# A minibinder for a Planctomycetota STAS domain

The target, a STAS domain-containing protein from Planctomycetota: MGIQNWSEDVILVNLATEPDMGDELQTVIDLVAENTTQDVVVDFADTDIITSSSIAKLLKLRKVLCDNGRTLVFCSVSPKTRSIFSVTGLESVFDFMDDSFVALASLQLAN

The starting design, a helical minibinder of 79 residues: PSRALREYLRSPVGLTRYLIRHLERQRASPEDLDAAIDMLVDIQIDFVSSFDELRRVFPDDLAALERIRAERRAAAARQ

Computed backbone of the complex, before any changes:
Amino acid sequence: MGIQNWSEDVILVNLATEPDMGDELQTVIDLVAENTTQDVVVDFADTDIITSSSIAKLLKLRKVLCDNGRTLVFCSVSPKTRSIFSVTGLESVFDFMDDSFVALASLQLAN
Amino acid sequence: PSRALREYLRSPVGLTRYLIRHLERQRASPEDLDAAIDMLVDIQIDFVSSFDELRRVFPDDLAALERIRAERRAAAARQ
Repeated sequence: MGIQNWSEDVILVNLATEPDMGDELQTVIDLVAENTTQDVVVDFADTDIITSSSIAKLLKLRKVLCDNGRTLVFCSVSPKTRSIFSVTGLESVFDFMDDSFVALASLQLAN
Repeated sequence: PSRALREYLRSPVGLTRYLIRHLERQRASPEDLDAAIDMLVDIQIDFVSSFDELRRVFPDDLAALERIRAERRAAAARQ
């Protein structure tokens, strides 16, 4: 439901709220482990709450994509959610864009 | 990220130690710093614990992260 094949090479995830978030992220991880040609955009528009276990799954997703030479981008991250990444130092680990339009455009223009 | 950052990010312990040093330079209050590092280390332990391939590649990282957590929690409790 929240996972879309935006294109053959891009998955758009309209991230589910907790407690469903972790299972949704695991589904995405499994998808990109099998299809290694896809980039992922995670859209946080519908969520302001994130647990440490869900952040750990975002790190796992990042590792799988990075190992395959693919890109992970976050968008629509609220100030509250952004601050969690900032206070833990993980803000520098992930790439943030304002919204899904900008994120998807950046994937098409990546040089 | 720089080449130096990418070298540190090759292992969960390397990333964790790099990020702890980064947080310490930001000079948040001692309470906020301890809470932030505790959350970061918990995230890293969950990451390594749930990812079998990562444990095989870095077989000592989980124990090192647990030691970092224990040491920092003990230090925080004395304050």

The site lay on the target's helices and adjoining loops. One part, around target I55, A56, L59, T88, G89 and L90, was largely hydrophobic and met binder helices 2 and 3. Beside it, target K60 and K63 faced the end of helix 3 and the following loop.

All structures were computed, as was every verdict on whether binding rose, fell or held; nothing was measured. Each design was made from the best one so far, called the template, and compared with it. Residues below belong to the binder unless assigned to the target.

## Helix 2 and the middle of helix 3

Introduced into the starting template, V13N and T16V produced a large predicted loss in binding. Neither of these helix 2 positions had been in steady contact with the target, and the variant could not be placed on it with confidence. The contacts offered no explanation, and the two edits could not be judged separately.

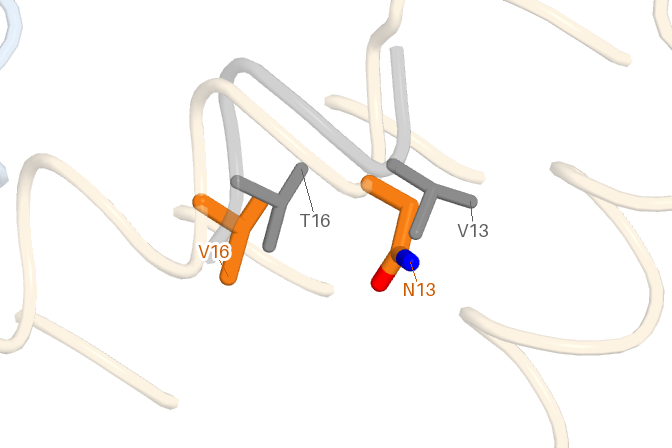
V13N and T16V laid onto the earlier pose, with old side chains gray and new ones orange; target residues, blue in the close-ups, are too distant to be drawn here. These views use one predicted model apiece and draw its polar contacts as dashes; the text goes by what most predictions agree on, which may be fewer bonds.

The Q26L, A35G variant was predicted to lose much of its affinity. Q26 in helix 2 and A35 in helix 3 both lacked stable target contacts, yet no reliable complex emerged. Glycine favors a helix less than alanine does, so helix 3 may have been weakened, although A35G was never tested alone.

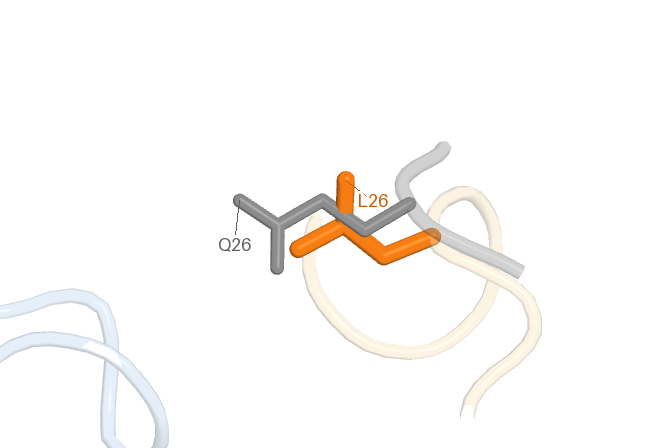
Position 26 with the Q26L edit, with no target residue near enough to show.

For I43T, the model indicated severely impaired binding. I43, in helix 3, had packed against target S52, I55, A56 and L90; with threonine, the binder's placement became uncertain. Threonine keeps the branched shape of isoleucine but is smaller and carries a hydroxyl, which probably suited this mostly nonpolar patch poorly.

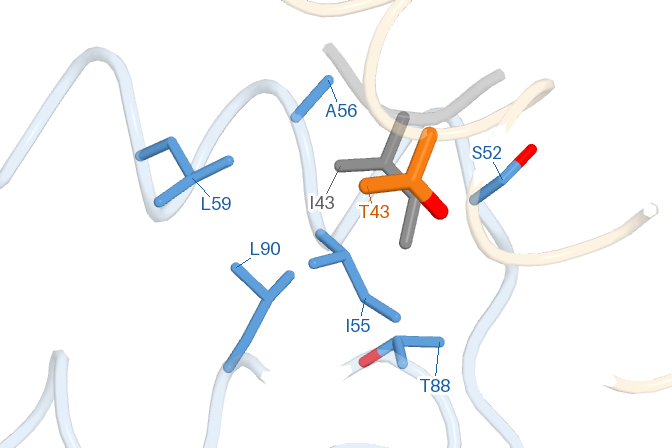
I43T among target S52, I55, A56, L59, T88 and L90.

Combining L23M with I43T seemed to hurt predicted binding. L23, in helix 2, had rested on target T88 and G89, and I43 on the neighboring patch. The loss was milder than with I43T alone, so the flexible methionine may have compensated in part, but there was no dependable structure to show how.

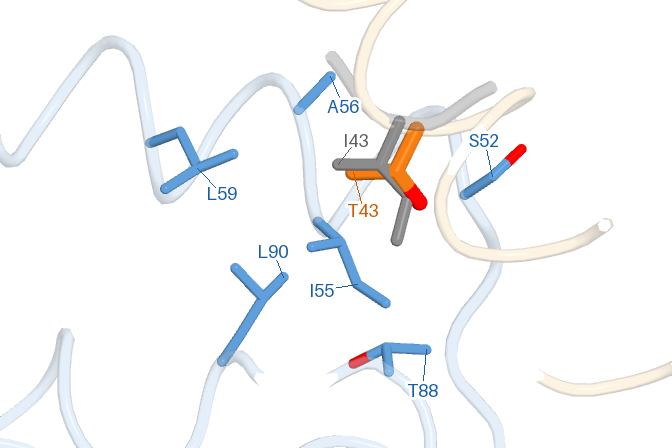
I43T in the double variant, beside target S52, I55, A56, L59, T88 and L90.

## The two ends of helix 3 and their neighbors

Against the template, S50G likely tied on predicted binding. S50, at the end of helix 3, had made a hydrogen bond to target K60 through its backbone, and glycine made it too, which probably explained why the side chain could be spared. Elsewhere, L23 lost touch with target G89. The starting design remained the template.

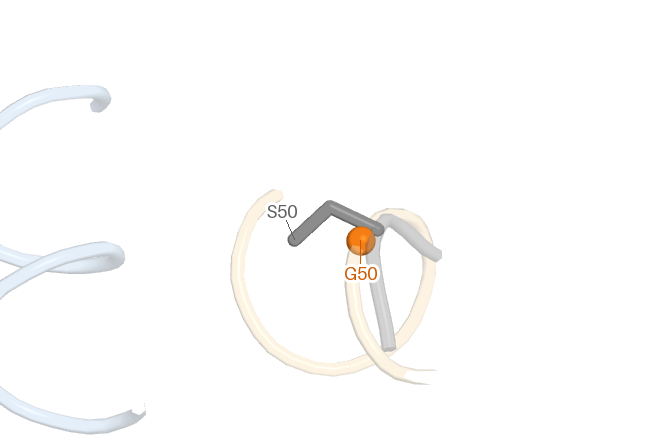
S50G, with no target residue within drawing distance.

Introduced together, Q26L and E53D produced a predicted gain in binding. Position 26 still made no steady contact. In helix 4, E53 had made none either, but the shorter D53 formed a salt bridge with target K60. F51 moved from target K63 to K57, L54 settled against target K63, and the backbone hydrogen bond of S50 disappeared. The new charge pair was a plausible source of the gain, though neither edit was isolated. Both were carried forward.

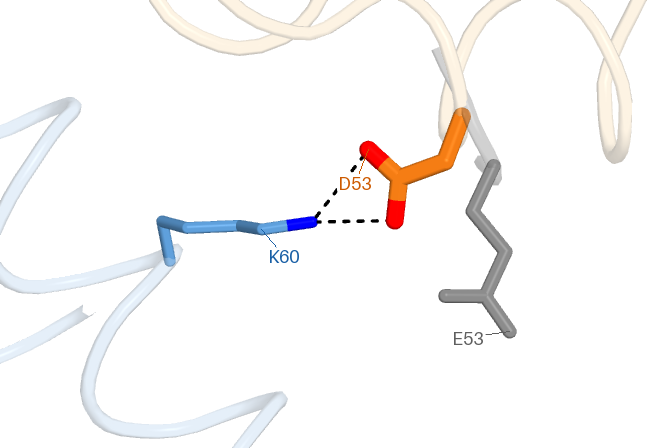
E53D next to target K60.

The L23Y, I43L variant was expected to lose a great deal of affinity. In the template, L23 lay on target T88 and I43 on target S52, I55 and L90; the variant had no well-defined binding position. Tyrosine is much bulkier than leucine, and leucine branches differently from isoleucine, so either edit could have spoiled a close fit.

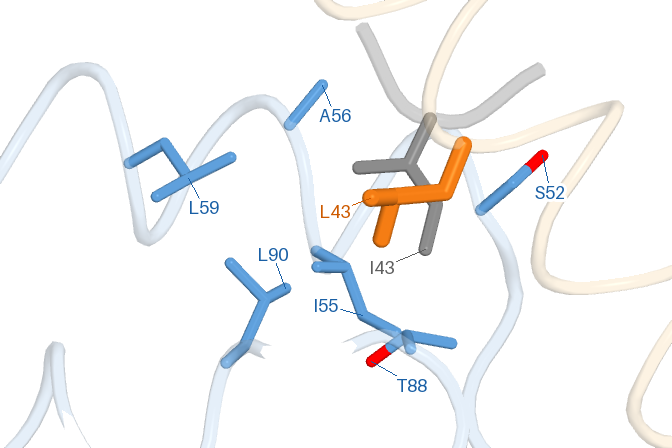
I43L among target S52, I55, A56, L59, T88 and L90.

For A36P, the model indicated greatly improved binding. Proline packed against target V87 just as alanine had, but the binder shifted on the target. P1 reached target S92, R6 formed a salt bridge with target D95, and the backbone of L9 hydrogen-bonded to target R62. In exchange, L19, L23 and L40 gave up their contacts with target G89, T88 and L90, respectively.

Proline restricts the backbone and can bend a helix. In helix 3 it may have encouraged a placement that brought the binder's N-terminal segment into use, without necessarily being the only way to reach it. A36P joined the template.

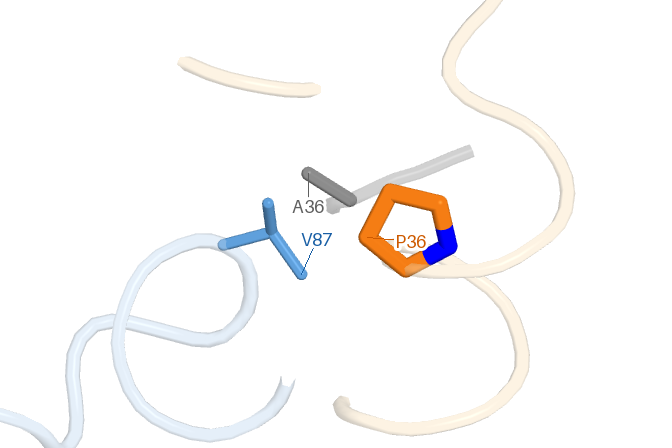
A36P against target V87.

## The lysine-facing edge and the outer helices

The L54R edit seemed to hurt badly in the prediction. L54, in helix 4, had packed against target K63, whereas arginine found no steady partner. The binder moved, regaining contacts from L23 to target T88 and from L40 and I43 to target L90, while P1 and L9 let go of target S92 and L9 lost its bond to target R62. Lysine has a hydrocarbon stem beneath its charge, and leucine was probably better suited to lie along it.

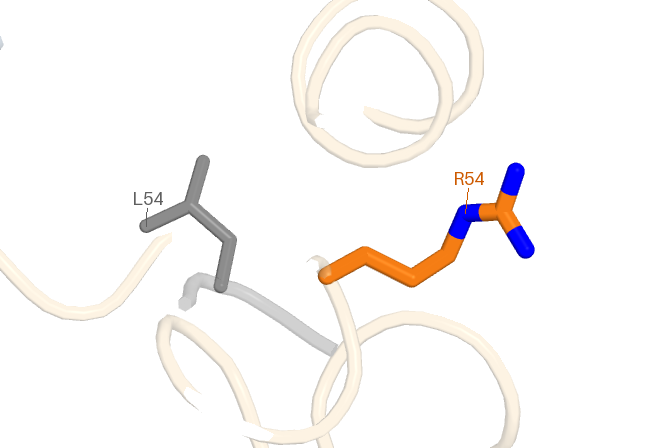
L54R, with the old binder laid onto the new pose and no target residue close enough to draw.

Against the template, R6K with D53Y likely lost on predicted binding, and by a wide margin. R6 in helix 1 had paired with target D95, and D53 had by then switched its salt bridge to target K63. The variant gave no trustworthy complex. Lysine keeps the charge of arginine with less reach, while tyrosine removes the charge of aspartate altogether; either could have contributed.

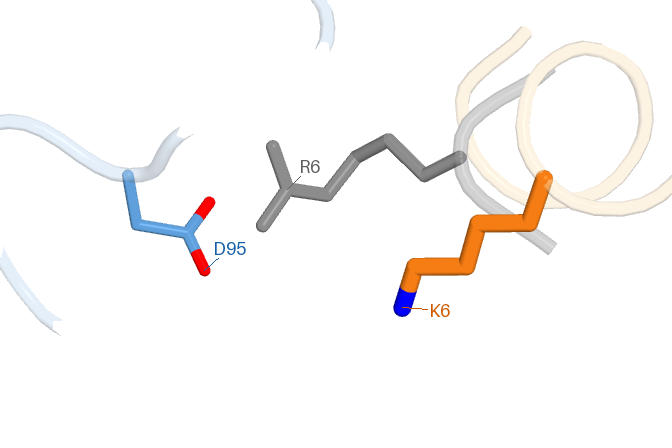
R6K near target D95, with the variant laid onto the earlier pose.

Introduced into the template, F47I produced a large predicted loss in binding. The ring of F47, in helix 3, had packed against target L59, K60 and K63. With isoleucine, the model could not settle on a placement. Hydrophobicity alone was evidently insufficient, and the smaller, branched side chain probably could not span the same surface.

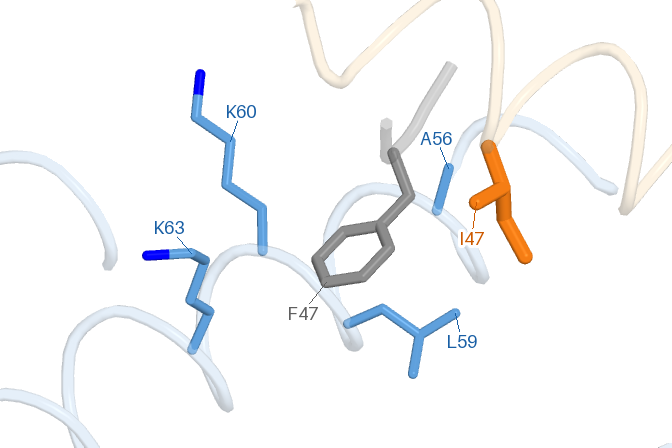
F47I beside target A56, L59, K60 and K63.

The A76R variant was predicted to keep roughly the affinity of the template. Neither alanine nor arginine at this helix 5 position engaged the target steadily, so the added bulk and charge presumably had little to act on. The edit was not retained.

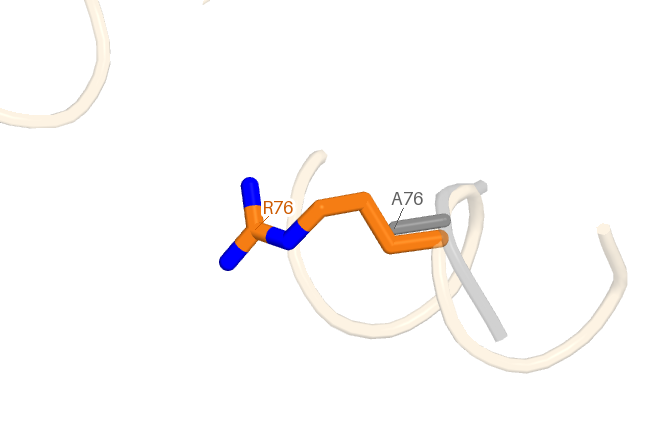
A76R, with no target residue near enough to appear.

For F51L, the model indicated sharply impaired binding. F51, in the loop after helix 3, had lain against target K60 and K63, and the leucine variant could not be positioned reliably. An aromatic face can cover lysine stems and interact favorably with their positive ends. As at position 47, a smaller aliphatic residue appeared to be a poor substitute.

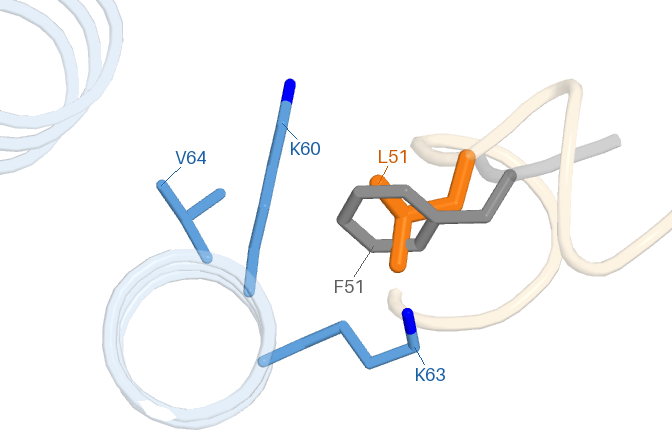
F51L beside target K60, K63 and V64.

The L54D edit seemed to do serious harm to predicted binding. Although opposite in charge to target K63, aspartate made no steady contact in place of the leucine's packing. The binder shifted again: L19, L23 and L40 recovered their earlier contacts, and P1, R6 and L9 lost theirs with target S92, D95 and R62. Since both charges had now failed here, the likely common cause was the loss of a nonpolar side chain that helped hold the newer placement.

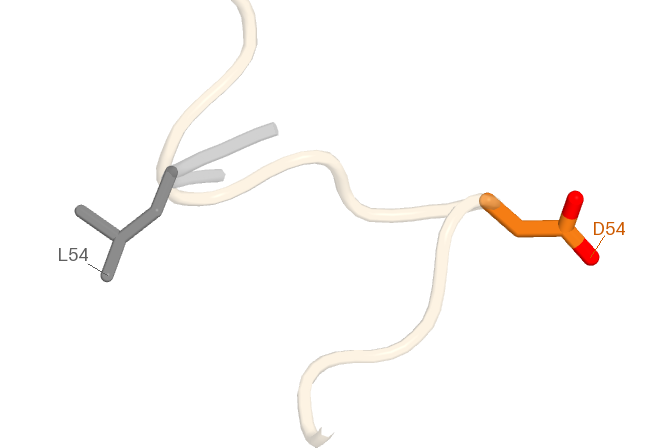
L54D, with the old binder laid onto the new pose and no target residue in drawing range.

## The margins of the interface

Against the template, V13N with Q44L likely won on predicted binding. Neither position 13 in helix 2 nor position 44 in helix 3 touched the target steadily, before or after, so the contacts did not explain the gain. An effect on the binder's own fold was possible. V13N had also been part of the first, much poorer design, but with a different partner and template, so neither edit could be credited alone. Both were carried forward.

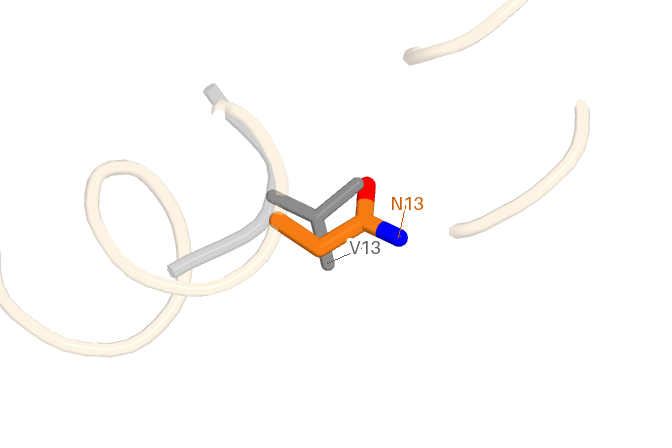
V13N, with no target residue close enough to be shown.

Introduced together, P36A and D53E produced no net change in predicted binding. Alanine still packed against target V87. Glutamate kept the salt bridge to target K63 and added packing against it, while remaining, like aspartate, close to the like-charged target D67. Contacts were lost from I43 to target A56, F51 to target V64 and L54 to target K63. Undoing two earlier edits thus cost little overall, suggesting that proline was not indispensable in this background. The template kept P36 and D53.

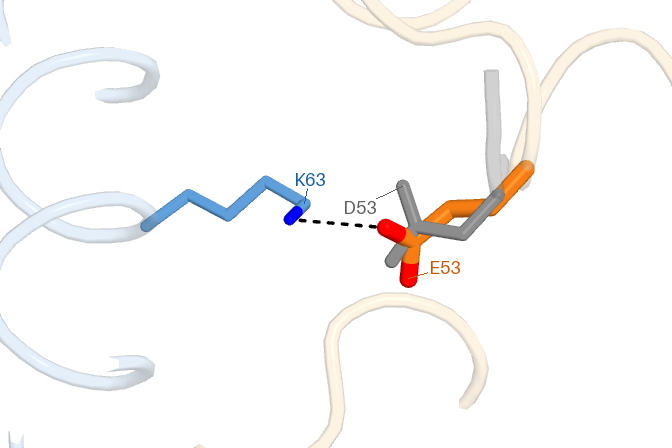
D53E next to target K63.

The L26Y variant was expected to retain about the same affinity as the template. L26 had only grazed target V87, whereas tyrosine packed against it and hydrogen-bonded to its backbone, and L40 gained a contact with target T88. However, H22 lost its own hydrogen bond to that backbone, along with its packing on target T88. One set of contacts apparently replaced another, and the edit was not kept.

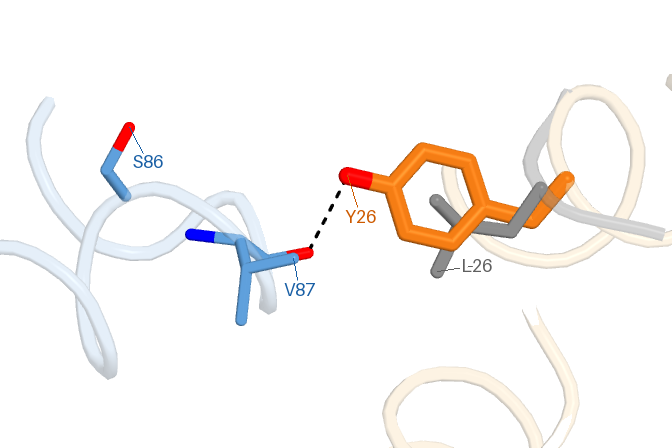
L26Y beside target S86 and V87.

## The interface as a whole

The best design carried V13N, Q26L, A36P, Q44L and E53D. It had a confidently modelled interface and was predicted to bind far better than the starting design.

Its sequence: PSRALREYLRSPNGLTRYLIRHLERLRASPEDLDAPIDMLVDILIDFVSSFDDLRRVFPDDLAALERIRAERRAAAARQ

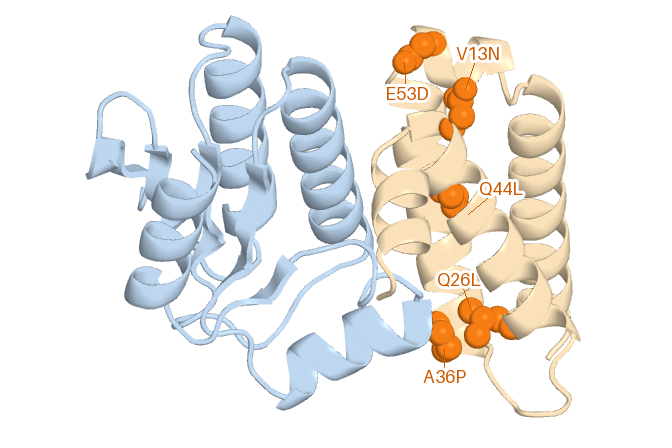
The final complex, with the target pale blue, the binder pale orange and the side chains that differ from the start as orange spheres.

For this target, the predictions favored a nonpolar center with acidic residues at its edge. Isoleucine at position 43 fitted against target S52, I55 and A56, with M39 nearby on target I84 and T88. Phenylalanines at 47 and 51 and leucine at 54 covered the surface around target L59, K60, K63 and V64. D46 paired with target K60, and position 53 with target K63, where either acidic residue appeared workable.

On the other side, the favored placement set L9, L15 and Y18 against target V93, with hydrogen bonds from the L9 backbone to target R62 and from H22 to the backbone of target V87 and G89. These positions were not varied, so their importance was only inferred. At position 36, facing target V87, proline brought a large predicted gain, although alanine was later tolerated alongside D53E.

The predictions argued against threonine at 43, smaller aliphatic residues at 47 or 51, and a charge of either sign at 54. They also suggested that an added contact was worth little when it displaced an existing one.